The surface covered by this nanobody lay on a GDSL-type esterase/lipase family protein from Xanthomonas. It was built mostly from loops and mixed aromatic and aliphatic side chains with charged ones. Every structure and binding outcome here was computed, with no affinity measurement behind it.

Target: NAGISGGRVLRDRMGQNALARLDRDVLAQPGVRTLILLMGINDISWYGTPFAPDDAPVPAEDLIAGYRQVLQRAQAHGLRVIGATLTPFEGALPDSPIPGYYSPQKEAVRQQVNAWLRAGNGFDAILDFDALLRDPAHPTRMRADMDSGDHLHPGDAGYAAMAEAAAQLLGATAAASTSAATDAVDTDAAAR

Starting nanobody: QVQLQESGGGTVQPGGSLKLSCSAAPESNFRPIAEGWFRQAPGQEREFVAGIPWGFGGLYYADSVKGRFTISRDNAMNAVYLQMNSVKAEDTAVYYCAALYRKRSKGKVKAFLYWGQGTQVTVSS

In silico complex, binder last:
Amino acid sequence: NAGISGGRVLRDRMGQNALARLDRDVLAQPGVRTLILLMGINDISWYGTPFAPDDAPVPAEDLIAGYRQVLQRAQAHGLRVIGATLTPFEGALPDSPIPGYYSPQKEAVRQQVNAWLRAGNGFDAILDFDALLRDPAHPTRMRADMDSGDHLHPGDAGYAAMAEAAAQLLGATAAASTSAATDAVDTDAAAR
Amino acid sequence: QVQLQESGGGTVQPGGSLKLSCSAAPESNFRPIAEGWFRQAPGQEREFVAGIPWGFGGLYYADSVKGRFTISRDNAMNAVYLQMNSVKAEDTAVYYCAALYRKRSKGKVKAFLYWGQGTQVTVSS
């Protein structure tokens, strides 16, 4: 992940563990003002593989419930919360002995979660990493130039694009806030 | 390459506890994807016990061990653990550490599954 000044990324799995990680890694840290949620792909991808053969499929509504819990707690603590769409993973882990990591059923869940995220649903902003990284001709696949080669993790260019998009979003918001705060400070300075 | 070394096996009484460890020694161009524990009893096929994807992922367990076994990872030690509590006779098996890694080579990335040599756990009254 690219570093973001004043921000923190909470990623991977939703559910009860996400709240504990939120408390430990974000809410307990002084100075954190912005949280970026890049979570859910492991919840969608691992069930039914050899590393999670007994786990049941995860429906989109369970992931959405997890997002709402994290969002509610973080916003109650005054954080700005940015959601991020889940990136494509068709063909993930090529030549791997791990069957079942991707399936049309898992893709349908990813699409449902991404539609929910794009609708906003209480997030302060949305980073559409799916649109940023996907192949427009094959939107369930990552663009070759953004792909690390395993069809799951972005490569250097992909992470750079994600970091740039996040920085632009945070910079634009910070510039707007700084302008309002600068006006207030200038007024106070004049009164001195 | 990735070298995996298990330890902690032994004999334990029913209802007792045992902790297994797995050290990983990957070469510099390997990145982890997931780790897990599998087991094989005599005359049986190898079966999944517990899994831990890298990152802030969930923990996964076979139904037969849920509530009794806990998988964890120490990133600083590059080690994965299996805490076995309330053990039963049917837990007797050779336990194997498994790790899925990705490696970049000549501009391409491939995934590889590595196995340890196994450590015996025997539950006997």

Numbering runs sequentially along each chain, not by an antibody scheme. Each round altered the template, meaning the best design so far.

At the start, the binder's Ile33, Ala34, Pro53 and Tyr60 gathered around the target's Trp46, while framework residues Phe38 and Phe48 met the target's Phe51. CDR3 reached the target's loops around Ser96 and Asp150.

Round 1, G36I+G57L+G58T, made predicted binding much weaker. The binder's Gly36 had grazed the target's Phe51, and the two CDR2 glycines had lain near the target's Arg13. The variant could not be placed reliably. Glycine allows tight turns and close approach, either of which branched side chains may have prevented.

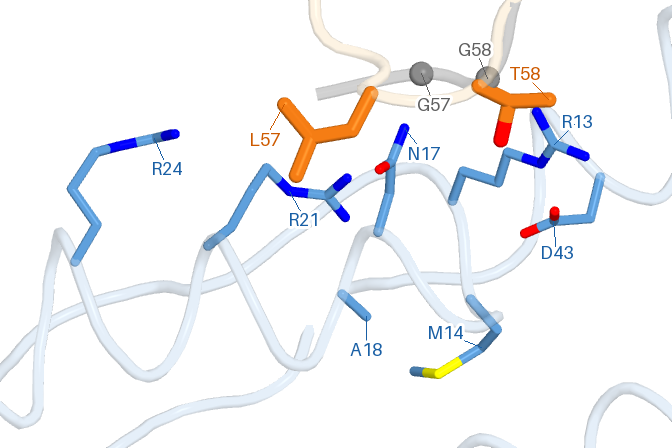
G57L and G58T laid onto the template's pose near the target's Arg13, Asn17 and Arg21, with old side chains gray, new ones orange and target residues blue. Each close-up shows one of several predicted models, with close polar atoms joined by dashes; the discussion ignores those that don't recur across predictions.

In round 2, G55H+F56H+Y60D, predicted affinity fell sharply. The binder's Phe56 had rested against the target's Arg21, and its Tyr60 had contacted the target's Trp46, Ala52 and Asp55. No dependable pose emerged. An aspartate at 60 would remove a ring and bring negative charge near the target's Asp55, a plausible but unisolated cause.

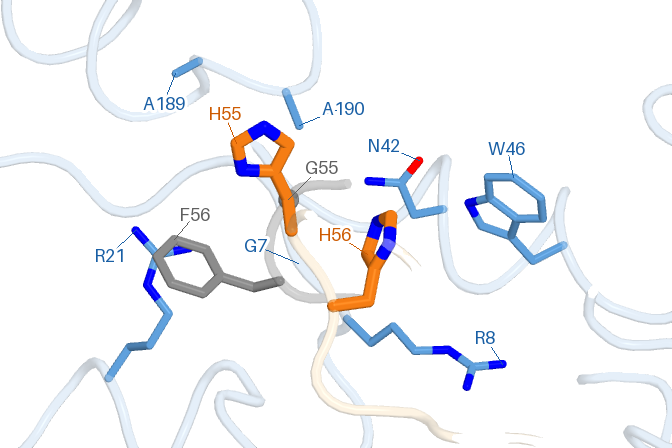
F56H and G55H with the target's Arg8, Arg21, Asn42 and Trp46.

The predicted effect of G36R+G58N+R104Y in round 3 was strongly negative. The binder's Arg104 had hydrogen-bonded to the backbone of the target's Ser148, but the variant's placement was too uncertain to show new contacts. A long, charged residue at 36 may have been hard to fit beside the target's Phe51.

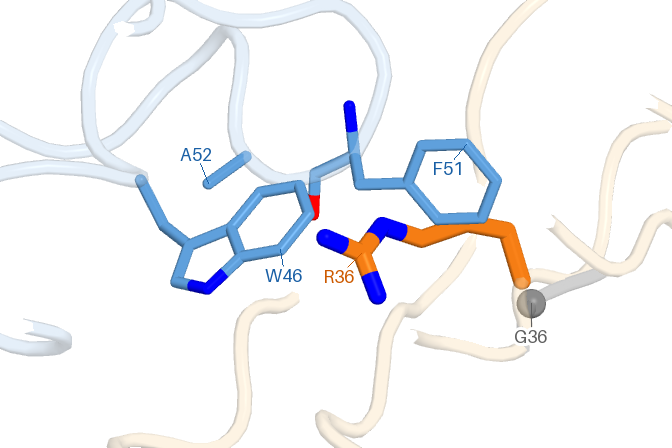
G36R laid onto the template's pose beside the target's Trp46, Phe51 and Ala52.

Round 4 tried F56Y+Y60F+V109Y, which was predicted to bind more weakly. The binder's Tyr56 lost the backbone hydrogen bond to the target's Arg13 and the contact with Arg21. Phe60 kept the ring contacts but, lacking a hydroxyl, gave up the bond to the target's Asn42. Tyr109 gained a backbone bond to the target's Ser148, apparently too little to compensate.

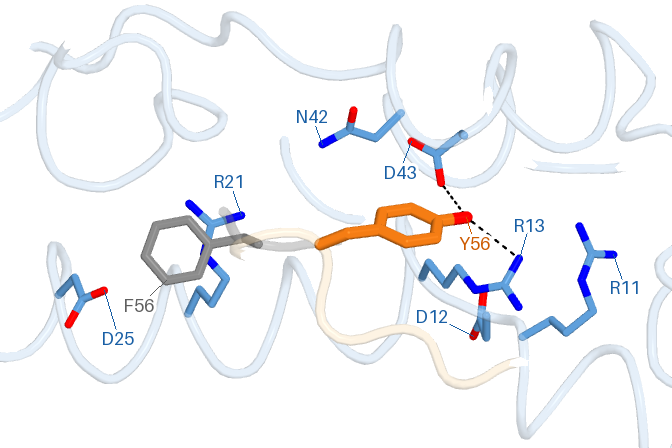
F56Y with the target's Asp12, Arg13, Arg21 and Asn42.

With R102K+R104Y+L113F in round 5, predicted affinity decreased. Lys102 preserved the binder's salt bridge to the target's Asp150 but no longer lay against His153. Tyr104 lost the bond to the target's Ser148, and Phe113 touched the target's Phe51 but not Pro97. Keeping the charge pair did not prevent the decline.

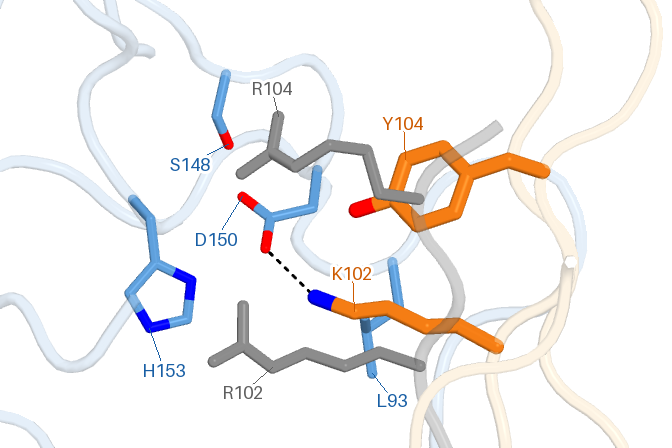
R102K and R104Y with the target's Ser148, Asp150 and His153.

Round 6, G58D+L100S+K110N, gave far weaker predicted binding. The contacts did not explain it: the binder's Asp58 moved against the target's Arg13, Ser100 still reached the target's Ile98, and Asn110 stayed at the edge of the target's Asp95. Serine may have covered the nonpolar Ile98 less well than leucine.

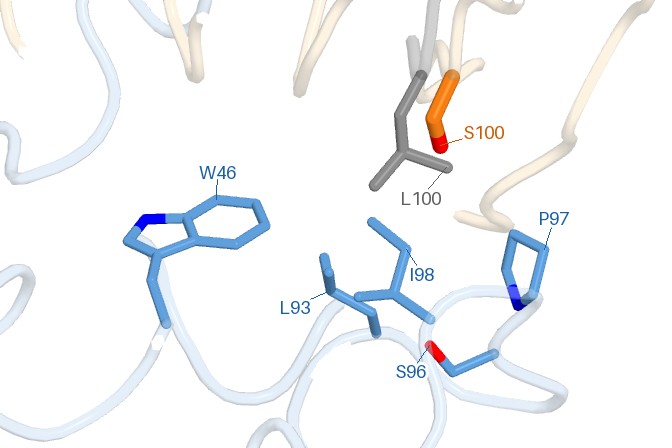
L100S with the target's Trp46, Ser96, Pro97 and Ile98.

For E35D+L59I+Y60V in round 7, the predicted effect was heavily negative. The model offered no trustworthy pose. Binder positions 35 and 59 had made only glancing contact, so suspicion fell on Val60, which could neither span the tyrosine's site by the target's Trp46 nor replace its hydrogen bond.

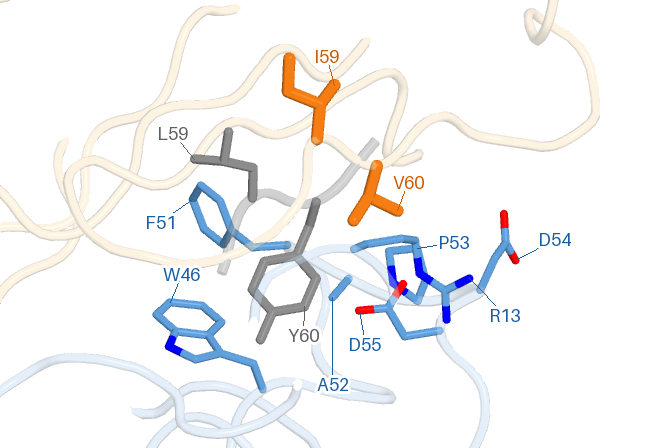
Y60V and L59I with the target's Arg13, Trp46, Ala52 and Asp55.

Round 8 made the single change R102L, and predicted affinity increased. The binder gave up its salt bridge to the target's Asp150, and Leu102 settled against that residue and the target's Leu93. Elsewhere, Leu100 reached the target's Phe51 and Ala111 formed a backbone bond with the target's Pro94. A compact nonpolar side chain seemingly let CDR3 seat better. This design became the template.

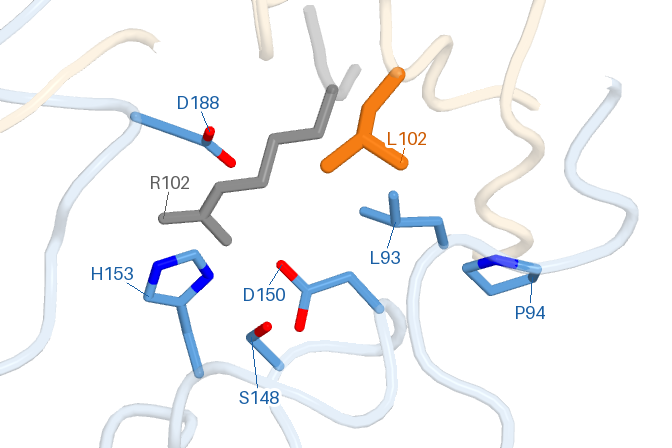
R102L with the target's Leu93, Pro94, Asp150 and His153.

In round 9, I33F+P53V+A111S was predicted to bind more tightly. The binder's Phe33 kept the contacts with the target's Trp46 and Leu93 and extended to Leu152, as might suit a larger ring in a hydrophobic patch. Val53 stayed on the target's Trp46. Ser111 hydrogen-bonded with the target's Ser96, replacing the bond to Pro94, and Val109 gained a backbone bond to the target's Ser148, though Leu100 and Leu102 shed some contacts. The changes were carried forward together, their separate shares unknown.

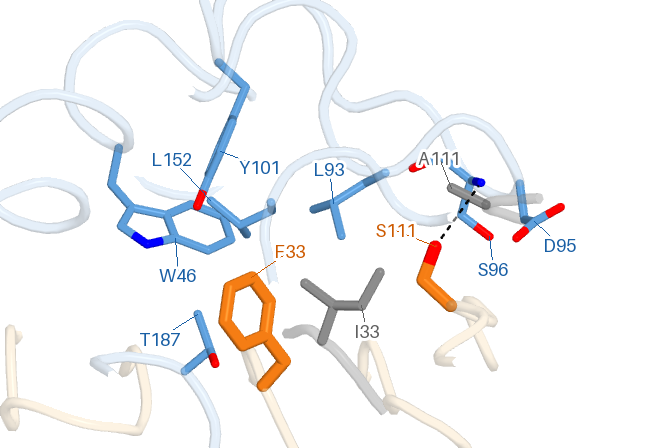
I33F and A111S with the target's Trp46, Leu93, Ser96 and Leu152.

Round 10, F33Q+G36K+A98L, lowered predicted affinity steeply. No convincing complex resulted. Glutamine would put a polar amide into the patch that the binder's Phe33 had filled, while both other changes added bulk near the target's Phe51.

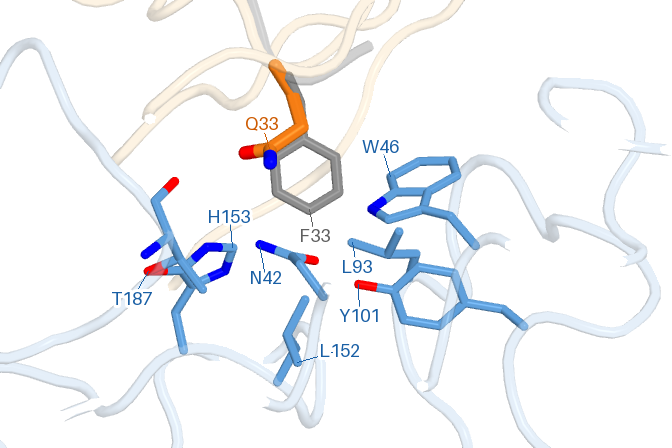
F33Q laid onto the template's pose among the target's Trp46, Leu93, Tyr101 and Leu152.

Predicted binding was much weaker for Y60F+L100N+G107Q in round 11. In this template the binder's Tyr60 hydrogen-bonded to the target's Arg13, and Phe60 lost both that bond and the contact with Trp46. Asn100 put a polar group against the target's Ile98, and Ser111 lost its backbone's bond to the target's Ser96. A new hydrogen bond from Gln107 to the target's Asp156 did not rescue the variant.

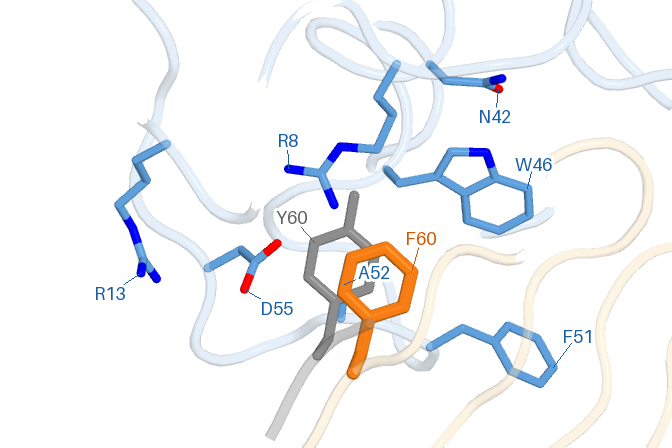
Y60F with the target's Arg8, Arg13, Trp46 and Asp55.

Round 12, Y60A+L100F+L113P, had a large negative predicted effect. The pose could not be resolved. Alanine removed the binder's ring beside the target's Trp46, phenylalanine enlarged the residue facing the target's Ile98, and proline may have constrained the base of CDR3.

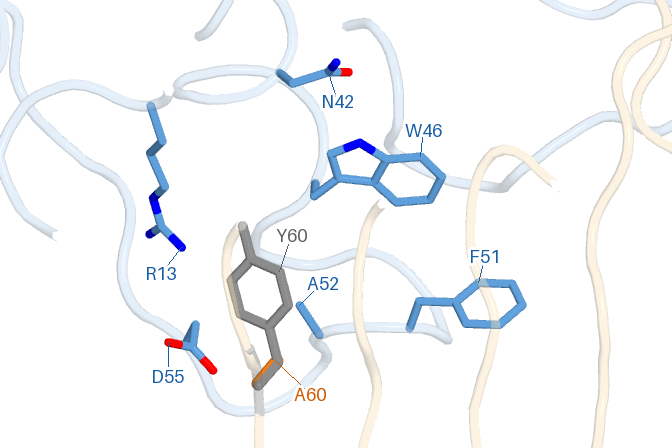
Y60A laid onto the template's pose near the target's Arg13, Trp46, Ala52 and Asp55.

R31S+F33I+L59T, in round 13, was predicted to bind far more weakly. The pose shifted, Ser31 lost the arginine's contact with the target's Ala190, and Ile33 only brushed the target's Trp46. Isoleucine had sat well there in the starting design, so its poor fit probably depended on the other changes present.

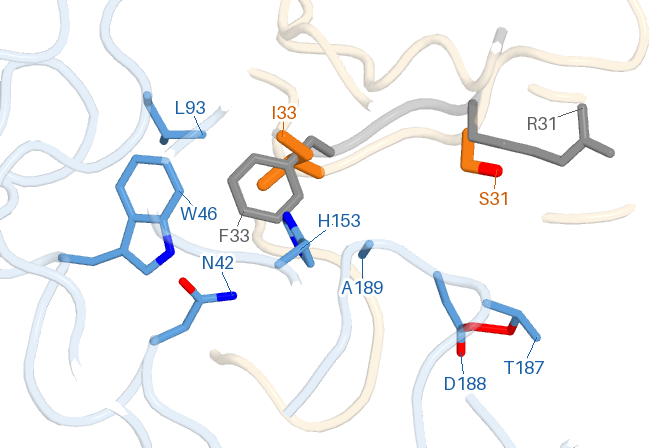
F33I and R31S with the target's Trp46, Leu93, His153 and Asp188.

In round 14, L100I+L102F+K106L brought a large decrease in predicted affinity. The contacts gave little reason for it. The binder's Ile100 added the target's Phe51 to its neighbors, and Phe102 pressed closer to the target's Leu93 and His153, although Ala34 lost touch with Phe51. Leu106 also removed a positive charge near the target's Asp156.

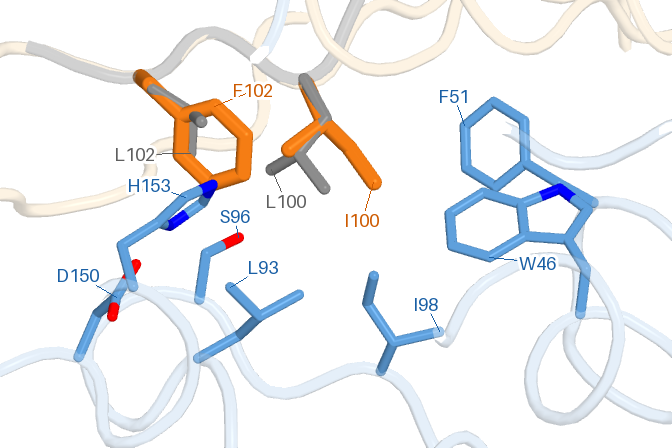
L100I and L102F with the target's Phe51, Leu93, Ile98 and His153.

Round 15, A34V+F56Y+K110R, made predicted binding stronger. The binder's Val34 kept the contacts with the target's Trp46 and Phe51, and residue 56 moved from the target's Asp12 to Arg21. Arg110 turned the lysine's simple contact with the target's Asp95 into a salt bridge, and Ser111 gained a backbone bond to the same aspartate. F56Y had also been part of the weaker round 4 variant, so its own value remained unclear. All three changes were kept.

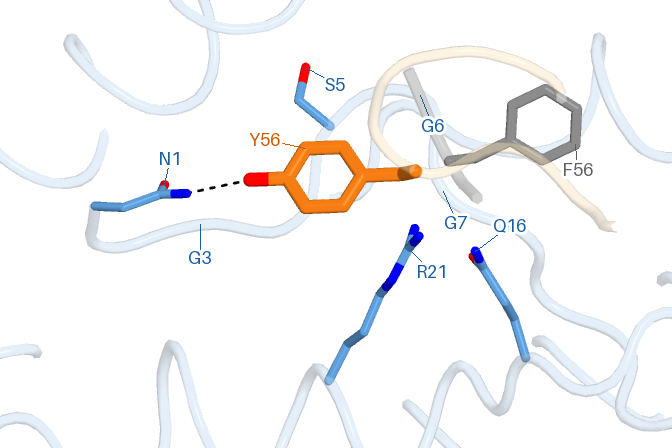
F56Y with the target's Ser5, Gly7, Gln16 and Arg21.

That design, carrying I33F+A34V+P53V+F56Y+R102L+K110R+A111S, was the best overall. It had a confidently modelled interface and was predicted to bind much more tightly than the start.

Final nanobody: QVQLQESGGGTVQPGGSLKLSCSAAPESNFRPFVEGWFRQAPGQEREFVAGIVWGYGGLYYADSVKGRFTISRDNAMNAVYLQMNSVKAEDTAVYYCAALYLKRSKGKVRSFLYWGQGTQVTVSS

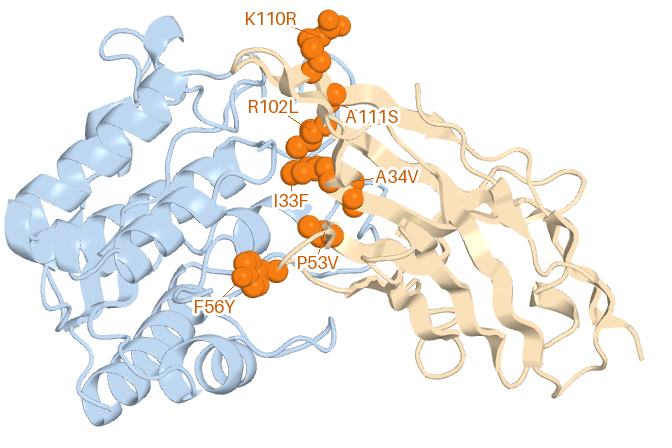
The whole final complex, with the target pale blue, the binder pale orange and side chains that differ from the start as orange spheres.

For this target, the predictions favor a nonpolar core over Trp46, Phe51 and Leu93. On the binder, that means an aromatic ring at 33, compact hydrophobic residues at 34 and 53, and the framework phenylalanines at 38 and 48. They also favor tyrosine at 60 and leucine at 100, since every variant replacing either did worse, though always alongside other changes. Leucine in place of arginine at 102 is the only individually tested preference.

Around that core, the favored binder contacts are polar: Arg110 with the target's Asp95, Ser111 with its Ser96, Arg104 with its Asp156, and the backbone of 109 with its Ser148. The predictions argue against larger residues at the binder's Gly36 and Gly58 and against polar ones at 33 or 100, although these too were tried only in combination. They also caution against keeping a salt bridge to the target's Asp150 for its own sake.